# A nanobody against a nuclear transport factor 2 family protein

A histidine stands on one helix of this binding site, a turn along from a phenylalanine, in a patch that also takes in a second helix, strands and loops. The target is a nuclear transport factor 2 family protein from Niveispirillum, possibly one domain of it, and the binder is a nanobody. All structures and binding effects described here are computed, and none is measured.

Target sequence: MTNGTYTASAPAGAEDWVSAFFRTADACDADALAASFAERIDMRFANNPPATTREEARDGLRAFLTHLTGMRHEAHARFTDGEGVVQLATVTYILPGGREVPLPVASHLRRNEAALIDRLWIYIDLAPLFAHP

Starting nanobody: QVQLQESGGGLVQPGGSLRLSCAASGSTFNILSMGWYRQVPGKERELVATISFTDVTKFADSARGRFTISRGNAKNTVYLQMNNLKPEDTAVYYCWSIRLFQTREKTWGQGTQVTVSS

The predicted pose of the binder on its target:
């Protein structure tokens, strides 16, 4: 079992599940994201209270994403092992009026045996997004 | 937990102005929206104005064009500027907020009385 293995993006013509997750996230589609979640999930978004069910996670994501006009992730590195994938990225939140807020983010994604996400830990400092310019 | 403290209410003549303030304290970093509801005795609370963390505002029809909602330099303070006040604006005005991942649990302030009377 390799720890801390750095992996490149998926080969052309095949989209891996982590890339598909972030493409769905960048579409700001909370319902599509939640469709990939296990019924019981450990979701942690920054220092917010954890969500422990698919419904809680969906509702929290929807409440957040509906305030954006867009979002995009630029992946820098991925590390994989038996605990799933950690992606280091820059996430850019796009706000009404066109302001962009790029933030460093680390996301830990893990799937259960049914290939549903049962851990989504998003390490990010959201203060610049909630702060006024 | 978030605590909300309103101030700025009072008695004003028709056509006058008031500025309400709402200061949030506690765990305020993840407030999605803040705003104002009002309540006339014997009626349900009704929305007056909201401001989201992305500074998108929304107003009830009765407030549109007369009221302005803004955020102070301190990120945890919201102001309601009420102009051209009418007797039907008389109510208790409540600040409220919702937090990310706790959107079903609105937090309410204690209320501040606004009375518009000649």
């Amino acid at each position: 079992m390799t720890n801390g293995t750095y992996t490149a993006s998926a080969p052309a013509g095949a989209e891996d599940w982590v890339s598909a997750f972030f493409r769905t996230a960048d579409a700001c589609d909370a319902d599509a994201l939640a469709a990939s979640f296990a019924e019981r999930i450990d979701m942690r978004f920054a220092n917010n209270p954890p969500a422990t069910t698919r419904e809680e996670a969906r509702d929290g994501l929807r409440a957040f994403l509906t305030h954006l006009t867009g979002m995009r992730h630029e992946a820098h590195a991925r590390f994989t092992d038996g605990e799933g994938v950690v992606q280091l990225a820059t996430v850019t939140y796009i706000l009404p009026g066109g302001r962009e807020v790029p933030l460093p983010v680390a996301s830990h994604l893990r799937r259960n045996e049914a290939a549903l996400i049962d851990r989504l830990w998003i390490y990010i400092d959201l203060a610049p997004l909630f702060a006024h310019p | 937990q978030v605590q909300l403290q309103e101030s700025g209410g009072g008695l004003v003549q028709p056509g006058g102005s008031l500025r309400l303030s709402c200061a949030a304290s506690g765990s305020t970093f993840n407030i999605l929206s803040m705003g104002w509801y009002r309540q006339v005795p014997g009626k349900e609370r009704e929305l007056v104005a909201t401001i989201s963390f992305t500074d998108v505002t929304k107003f009830a029809d009765s407030a549109r064009g007369r009221f302005t909602i803004s955020r102070g330099n301190a990120k945890n303070t919201v102001y309601l500027q009420m102009n051209n006040l009418k007797p039907e604006d008389t109510a208790v005005y409540y600040c409220w907020s919702i937090r990310l991942f706790q959107t079903r649990e609105k937090t309410w302030g204690q209320g501040t009385q606004v009375t518009v009377s000649s």

Numbering runs sequentially along each chain and follows no antibody scheme. Mutations are always in the nanobody, and each variant is built on the running best and compared with it.

## CDR1 and its neighbours

What follows from mutating isoleucine 31 to valine and leucine 32 to lysine? Ile31 grazes the target's Phe130, and Leu32 lies against its Ala63 and His67. The variant ranks far lower, and the starting design stays. No reliable pose emerges, but a charged lysine plausibly suits this largely nonpolar spot poorly.

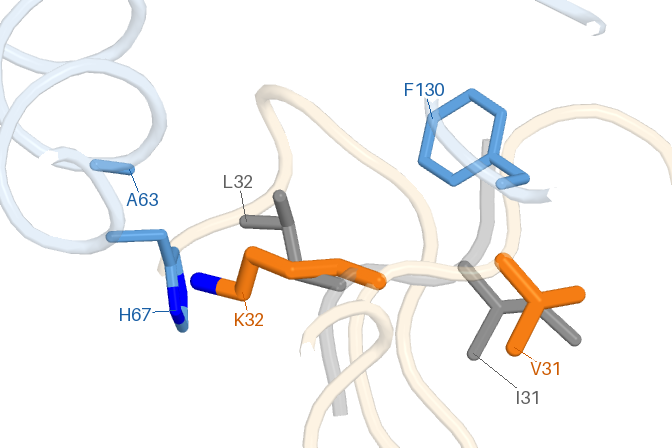
Leucine 32 to lysine and isoleucine 31 to valine, with old side chains gray, new ones orange, and target Ala63, His67 and Phe130 blue. Only one of the repeated predictions is pictured each time, with dashes for its possible hydrogen bonds; the text follows the consensus of the predictions, so the two can differ.

How about serine 33 to aspartate with phenylalanine 101 to methionine? Ser33 just reaches target His67, while Phe101, in CDR3, rests among target Met43, Phe45, Asn48, Ala51 and Gly60. Predicted binding is improved, and both mutations are carried forward. Asp33 hydrogen-bonds to His67, and Met101 keeps the old partners except Ala51. The new bond or methionine's flexibility could be responsible.

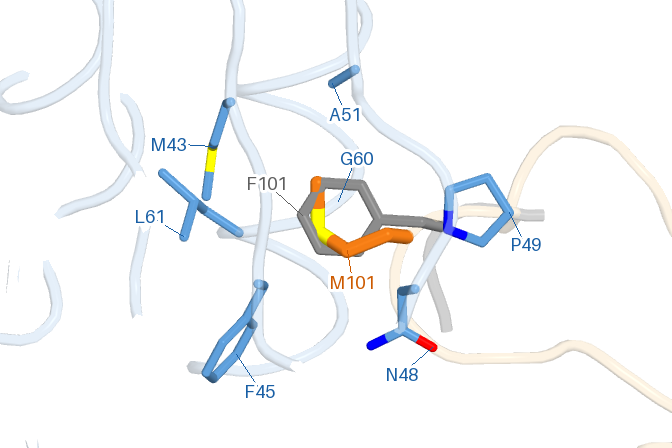
Phenylalanine 101 to methionine, among target Met43, Phe45, Asn48 and Gly60.

What if isoleucine 31 goes to tryptophan and aspartate 33 to methionine? Ile31 skims target Phe130, and Asp33 bonds to target His67. Predicted affinity falls sharply, so neither is kept. Trp31 spreads across target Phe45, Ala46, Asn48, Leu126 and Phe130, but the nanobody shifts. The His67 bond disappears, as does the bond from binder Asn30 to target Asn48, and these losses may outweigh the added surface.

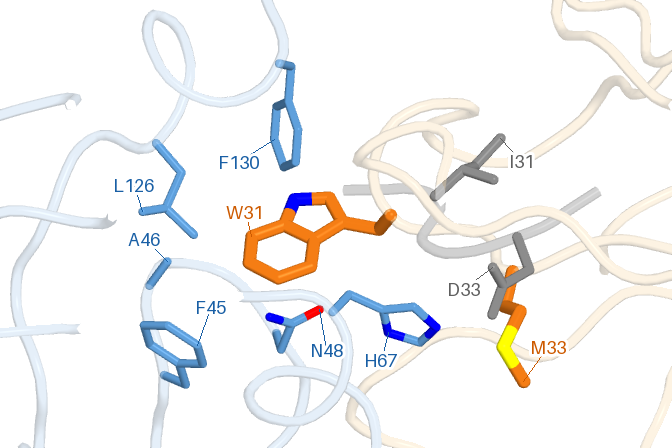
Isoleucine 31 to tryptophan and aspartate 33 to methionine, with target Phe45, Asn48, His67, Leu126 and Phe130.

How does leucine 32 to isoleucine fare alongside aspartate 55 to glutamine? Leu32 contacts target Ala63, His67 and Phe130, and Asp55, in CDR2, brushes target His132. The pair is predicted to weaken binding greatly and is dropped. Gln55 settles against His132, but Ile32 loses His67, perhaps because it branches closer to the backbone than leucine.

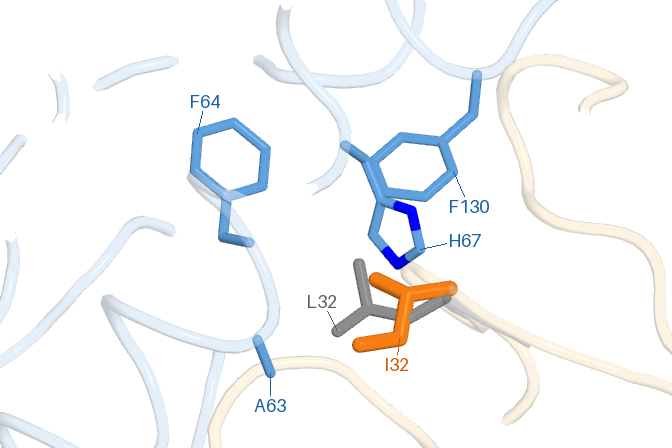
Leucine 32 to isoleucine, beside target Ala63, Phe64, His67 and Phe130.

What comes of isoleucine 31 to methionine with arginine 104 to serine? Ile31 lightly touches target Phe130, while Arg104, in CDR3, meets target Glu56 and forms a salt bridge with target Asp59. This variant ranks much lower and is set aside. Met31 reaches target Leu126 and Phe130, but Ser104 has no lasting partner and the pose moves. Both the lost charge pair and the displacement are likely costs.

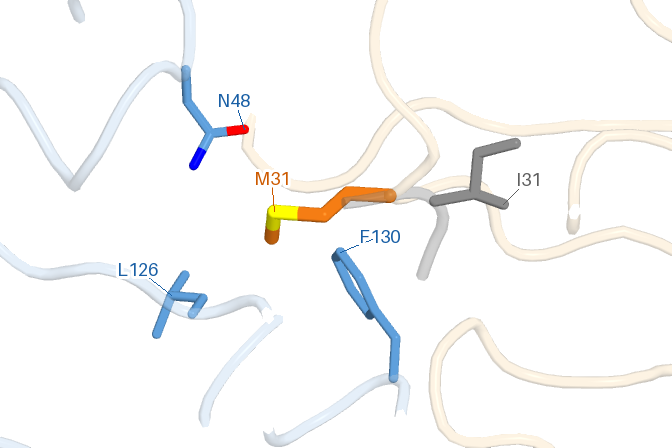
Isoleucine 31 to methionine, near target Asn48, Leu126 and Phe130.

## The helix carrying Leu126 and Phe130

What happens with phenylalanine 29 to serine, asparagine 30 to tyrosine and serine 52 to alanine? Phe29 has no stable contact by now, Asn30 bonds to target Asn48 and touches target Phe130, and Ser52 grazes target His67. Predicted affinity rises, making this the running best. Tyr30 gives up the bond and lies against target Leu126 and Phe130, and binder Leu32 adds target Phe64. An aromatic ring suits this greasy helix, though the other two mutations, whose contacts are unchanged, may contribute.

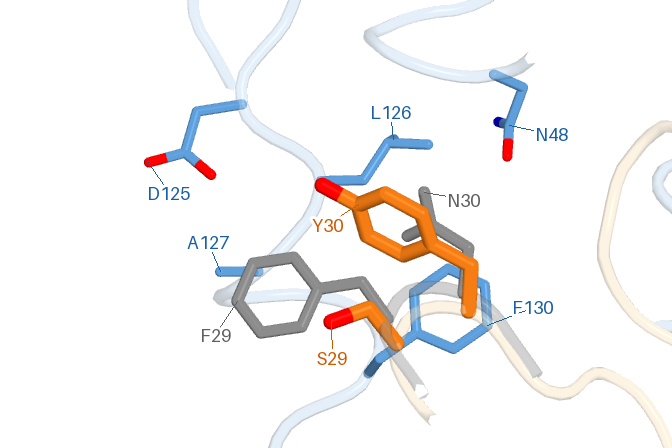
Asparagine 30 to tyrosine and phenylalanine 29 to serine, by target Asn48, Leu126 and Phe130.

What is the effect of tyrosine 30 to tryptophan, leucine 32 to isoleucine and arginine 104 to lysine? Tyr30 covers target Leu126 and Phe130, Leu32 meets target Ala63, Phe64, His67 and Phe130, and Arg104 pairs with target Asp59. Predicted binding is reduced, and the running best stands. Trp30 adds target Ala127, but Ile32 loses Phe64 and His67, and Lys104 holds no steady contact. Positive charge alone may not replace arginine's longer, forked tip.

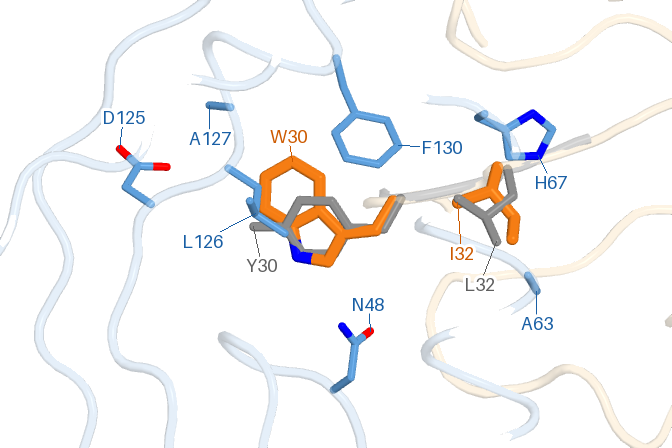
Tyrosine 30 to tryptophan and leucine 32 to isoleucine, with target Ala63, His67, Leu126, Ala127 and Phe130.

## CDR2 and the surface around His67

Where do alanine 52 to asparagine and glutamine 102 to aspartate lead? Ala52 and Gln102 only skim the target, at His67 and Pro49 respectively. The variant ranks lower and is not kept. Asn52 sits more firmly against His67, while Asp102 loses touch with the target. These small contact changes do not explain the result.

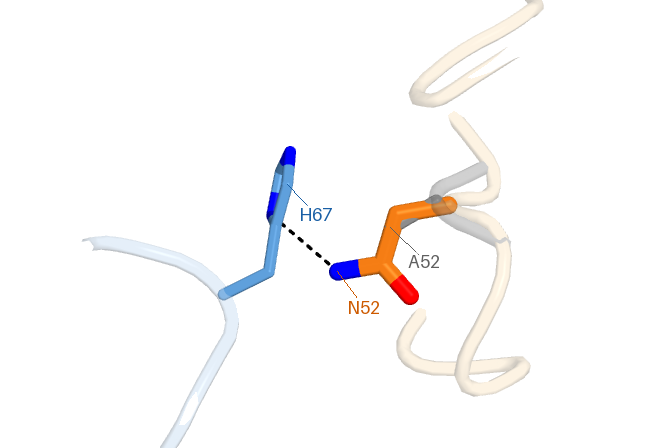
Alanine 52 to asparagine, next to target His67.

What about alanine 52 to glycine, phenylalanine 53 to alanine and glutamine 102 to isoleucine? Ala52 and Gln102 make those same faint contacts, while Phe53 nestles against target His67, Leu129 and Phe130. Predicted affinity falls steeply, and all three are discarded. The complex cannot be modelled with confidence. Removing a ring that spans both target helices is the likeliest cause, though it is not tested alone.

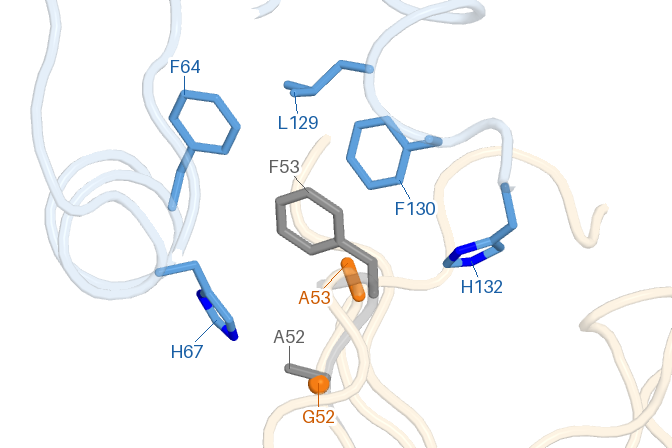
Phenylalanine 53 to alanine and alanine 52 to glycine, laid onto the earlier design's pose, with target Phe64, His67, Leu129 and Phe130.

What results from tyrosine 30 to phenylalanine with phenylalanine 53 to tyrosine? Both old rings touch target Phe130, with Tyr30 also on target Leu126 and Phe53 on target His67 and Leu129. Predicted binding is greatly reduced, leaving the running best in place. Phe30 keeps its partners. Tyr53 bonds to the backbone of target Phe64, but it and binder Leu32 both lose His67. The added hydroxyl may disturb a close fit.

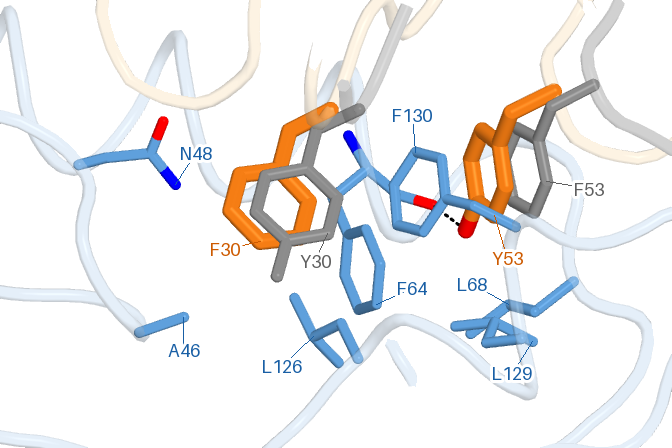
Phenylalanine 53 to tyrosine and tyrosine 30 to phenylalanine, with target Phe64, Leu126, Leu129 and Phe130.

How does the design respond to phenylalanine 53 to arginine and valine 56 to leucine? Phe53 sits among target His67, Leu129 and Phe130, and Val56 leans on target Pro96. The variant ranks far lower and is abandoned. With no trustworthy pose, the reason is uncertain, but burying a charge among nonpolar side chains is usually costly.

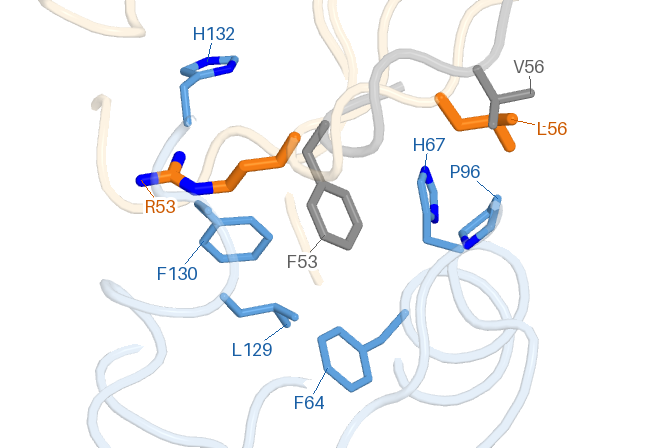
Phenylalanine 53 to arginine and valine 56 to leucine, with target His67, Pro96, Leu129 and Phe130.

## CDR1 and CDR3 along the Ala63 helix

What do leucine 32 to serine, aspartate 55 to asparagine and threonine 103 to valine do together? Leu32 contacts target Ala63, Phe64, His67 and Phe130, Asp55 now hydrogen-bonds to target His132, and Thr103 touches Ala63. They are predicted to weaken binding, and none is retained. Val103 keeps Ala63, but Ser32 manages only a glancing contact with His67, and Asn55 loses the bond. Serine is probably too small to fill leucine's place.

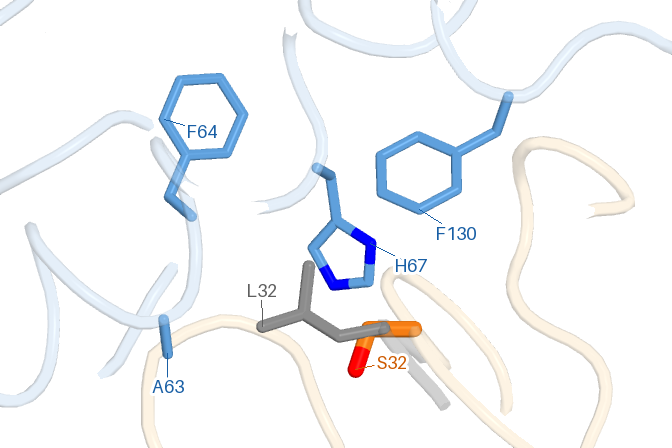
Leucine 32 to serine, facing target Ala63, Phe64, His67 and Phe130.

And isoleucine 31 to histidine with threonine 103 to isoleucine? Ile31 grazes target Phe130, and Thr103 rests on target Ala63. This variant ranks higher and becomes the running best. His31 stays peripheral, while Ile103 touches both Ala63 and target Asp59. Binder Tyr30, Phe53 and Leu100 gain target Ala127, Phe64 and Phe130 respectively. The fit appears snugger overall, though neither mutation can be credited alone.

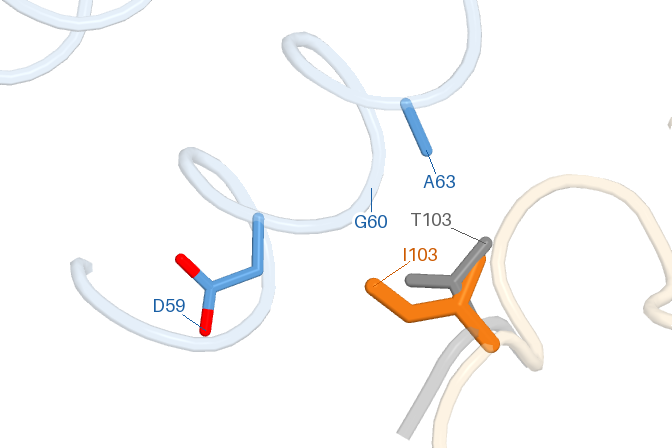
Threonine 103 to isoleucine, against target Asp59, Gly60 and Ala63.

What follows from leucine 32 to proline and leucine 100 to valine? Both leucines touch target Phe64 and Phe130, with Leu32 also on target Ala63 and His67, and Leu100 on target Phe45 and Asn48. Predicted affinity falls a long way, so the pair is dropped. The pose shifts, Pro32 makes no lasting contact, and Val100 loses Phe45 and Asn48. Valine may be too short, and proline may distort CDR1.

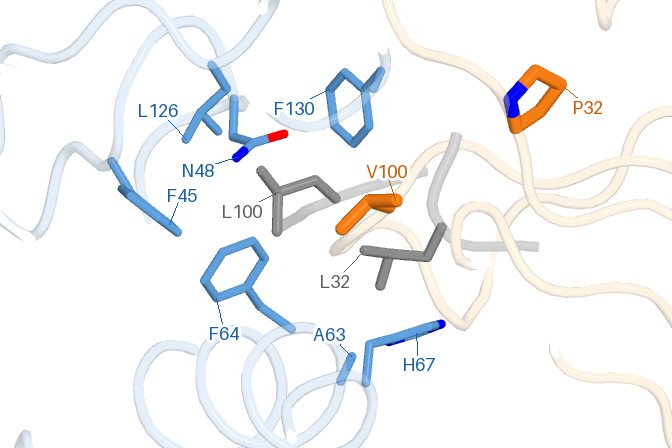
Leucine 100 to valine and leucine 32 to proline, with target Phe45, Asn48, Phe64, His67 and Phe130.

How do tyrosine 30 to proline, valine 56 to leucine and leucine 100 to valine fare? Tyr30 lies along target Leu126, Ala127 and Phe130, Val56 meets target Pro96, and Leu100 reaches target Phe45, Asn48, Phe64 and Phe130. Predicted binding is severely reduced, and the running best holds. No dependable pose is found. Shrinking two side chains around Phe130 plausibly removes too much nonpolar contact.

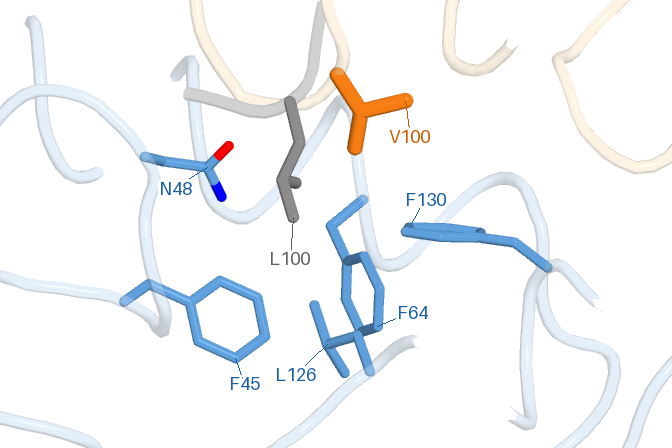
Leucine 100 to valine, among target Phe45, Asn48, Phe64 and Phe130.

## What the target wants from a binder

The overall best design carries Ser29, Tyr30, His31, Asp33, Ala52, Met101 and Ile103. It ranks far higher than the start, and its interface is predicted with confidence.

Final nanobody: QVQLQESGGGLVQPGGSLRLSCAASGSTSYHLDMGWYRQVPGKERELVATIAFTDVTKFADSARGRFTISRGNAKNTVYLQMNNLKPEDTAVYYCWSIRLMQIREKTWGQGTQVTVSS

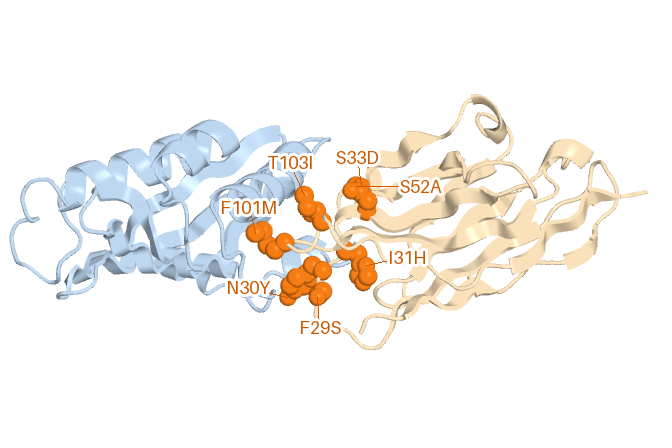
The final complex, with the target pale blue, the nanobody pale orange, and side chains that differ from the start as orange spheres.

The predictions favor a nonpolar core around target Phe64 and Phe130, built from binder Leu32, Phe53 and Leu100, with the ring of Tyr30 covering target Leu126. Beside this core, they favor flexible Met101 against target Met43 and Phe45, and nonpolar Ile103 over target Ala63. Binder Thr54 and Val56 rest on target Pro96.

The favored polar anchors are binder Asp33 bonding to target His67 and binder Arg104 pairing with target Asp59. Framework Arg71, never varied, adds hydrogen bonds to target Phe130 and His132.

Since mutations always come in groups, the cautions rest on patterns. Every variant that replaces Leu32, Phe53, Leu100 or Arg104 ranks lower, even with a close chemical relative. The predictions also disfavor charges in the core, proline in CDR1, and large greasy side chains at position 31, where added contact comes with a displaced pose.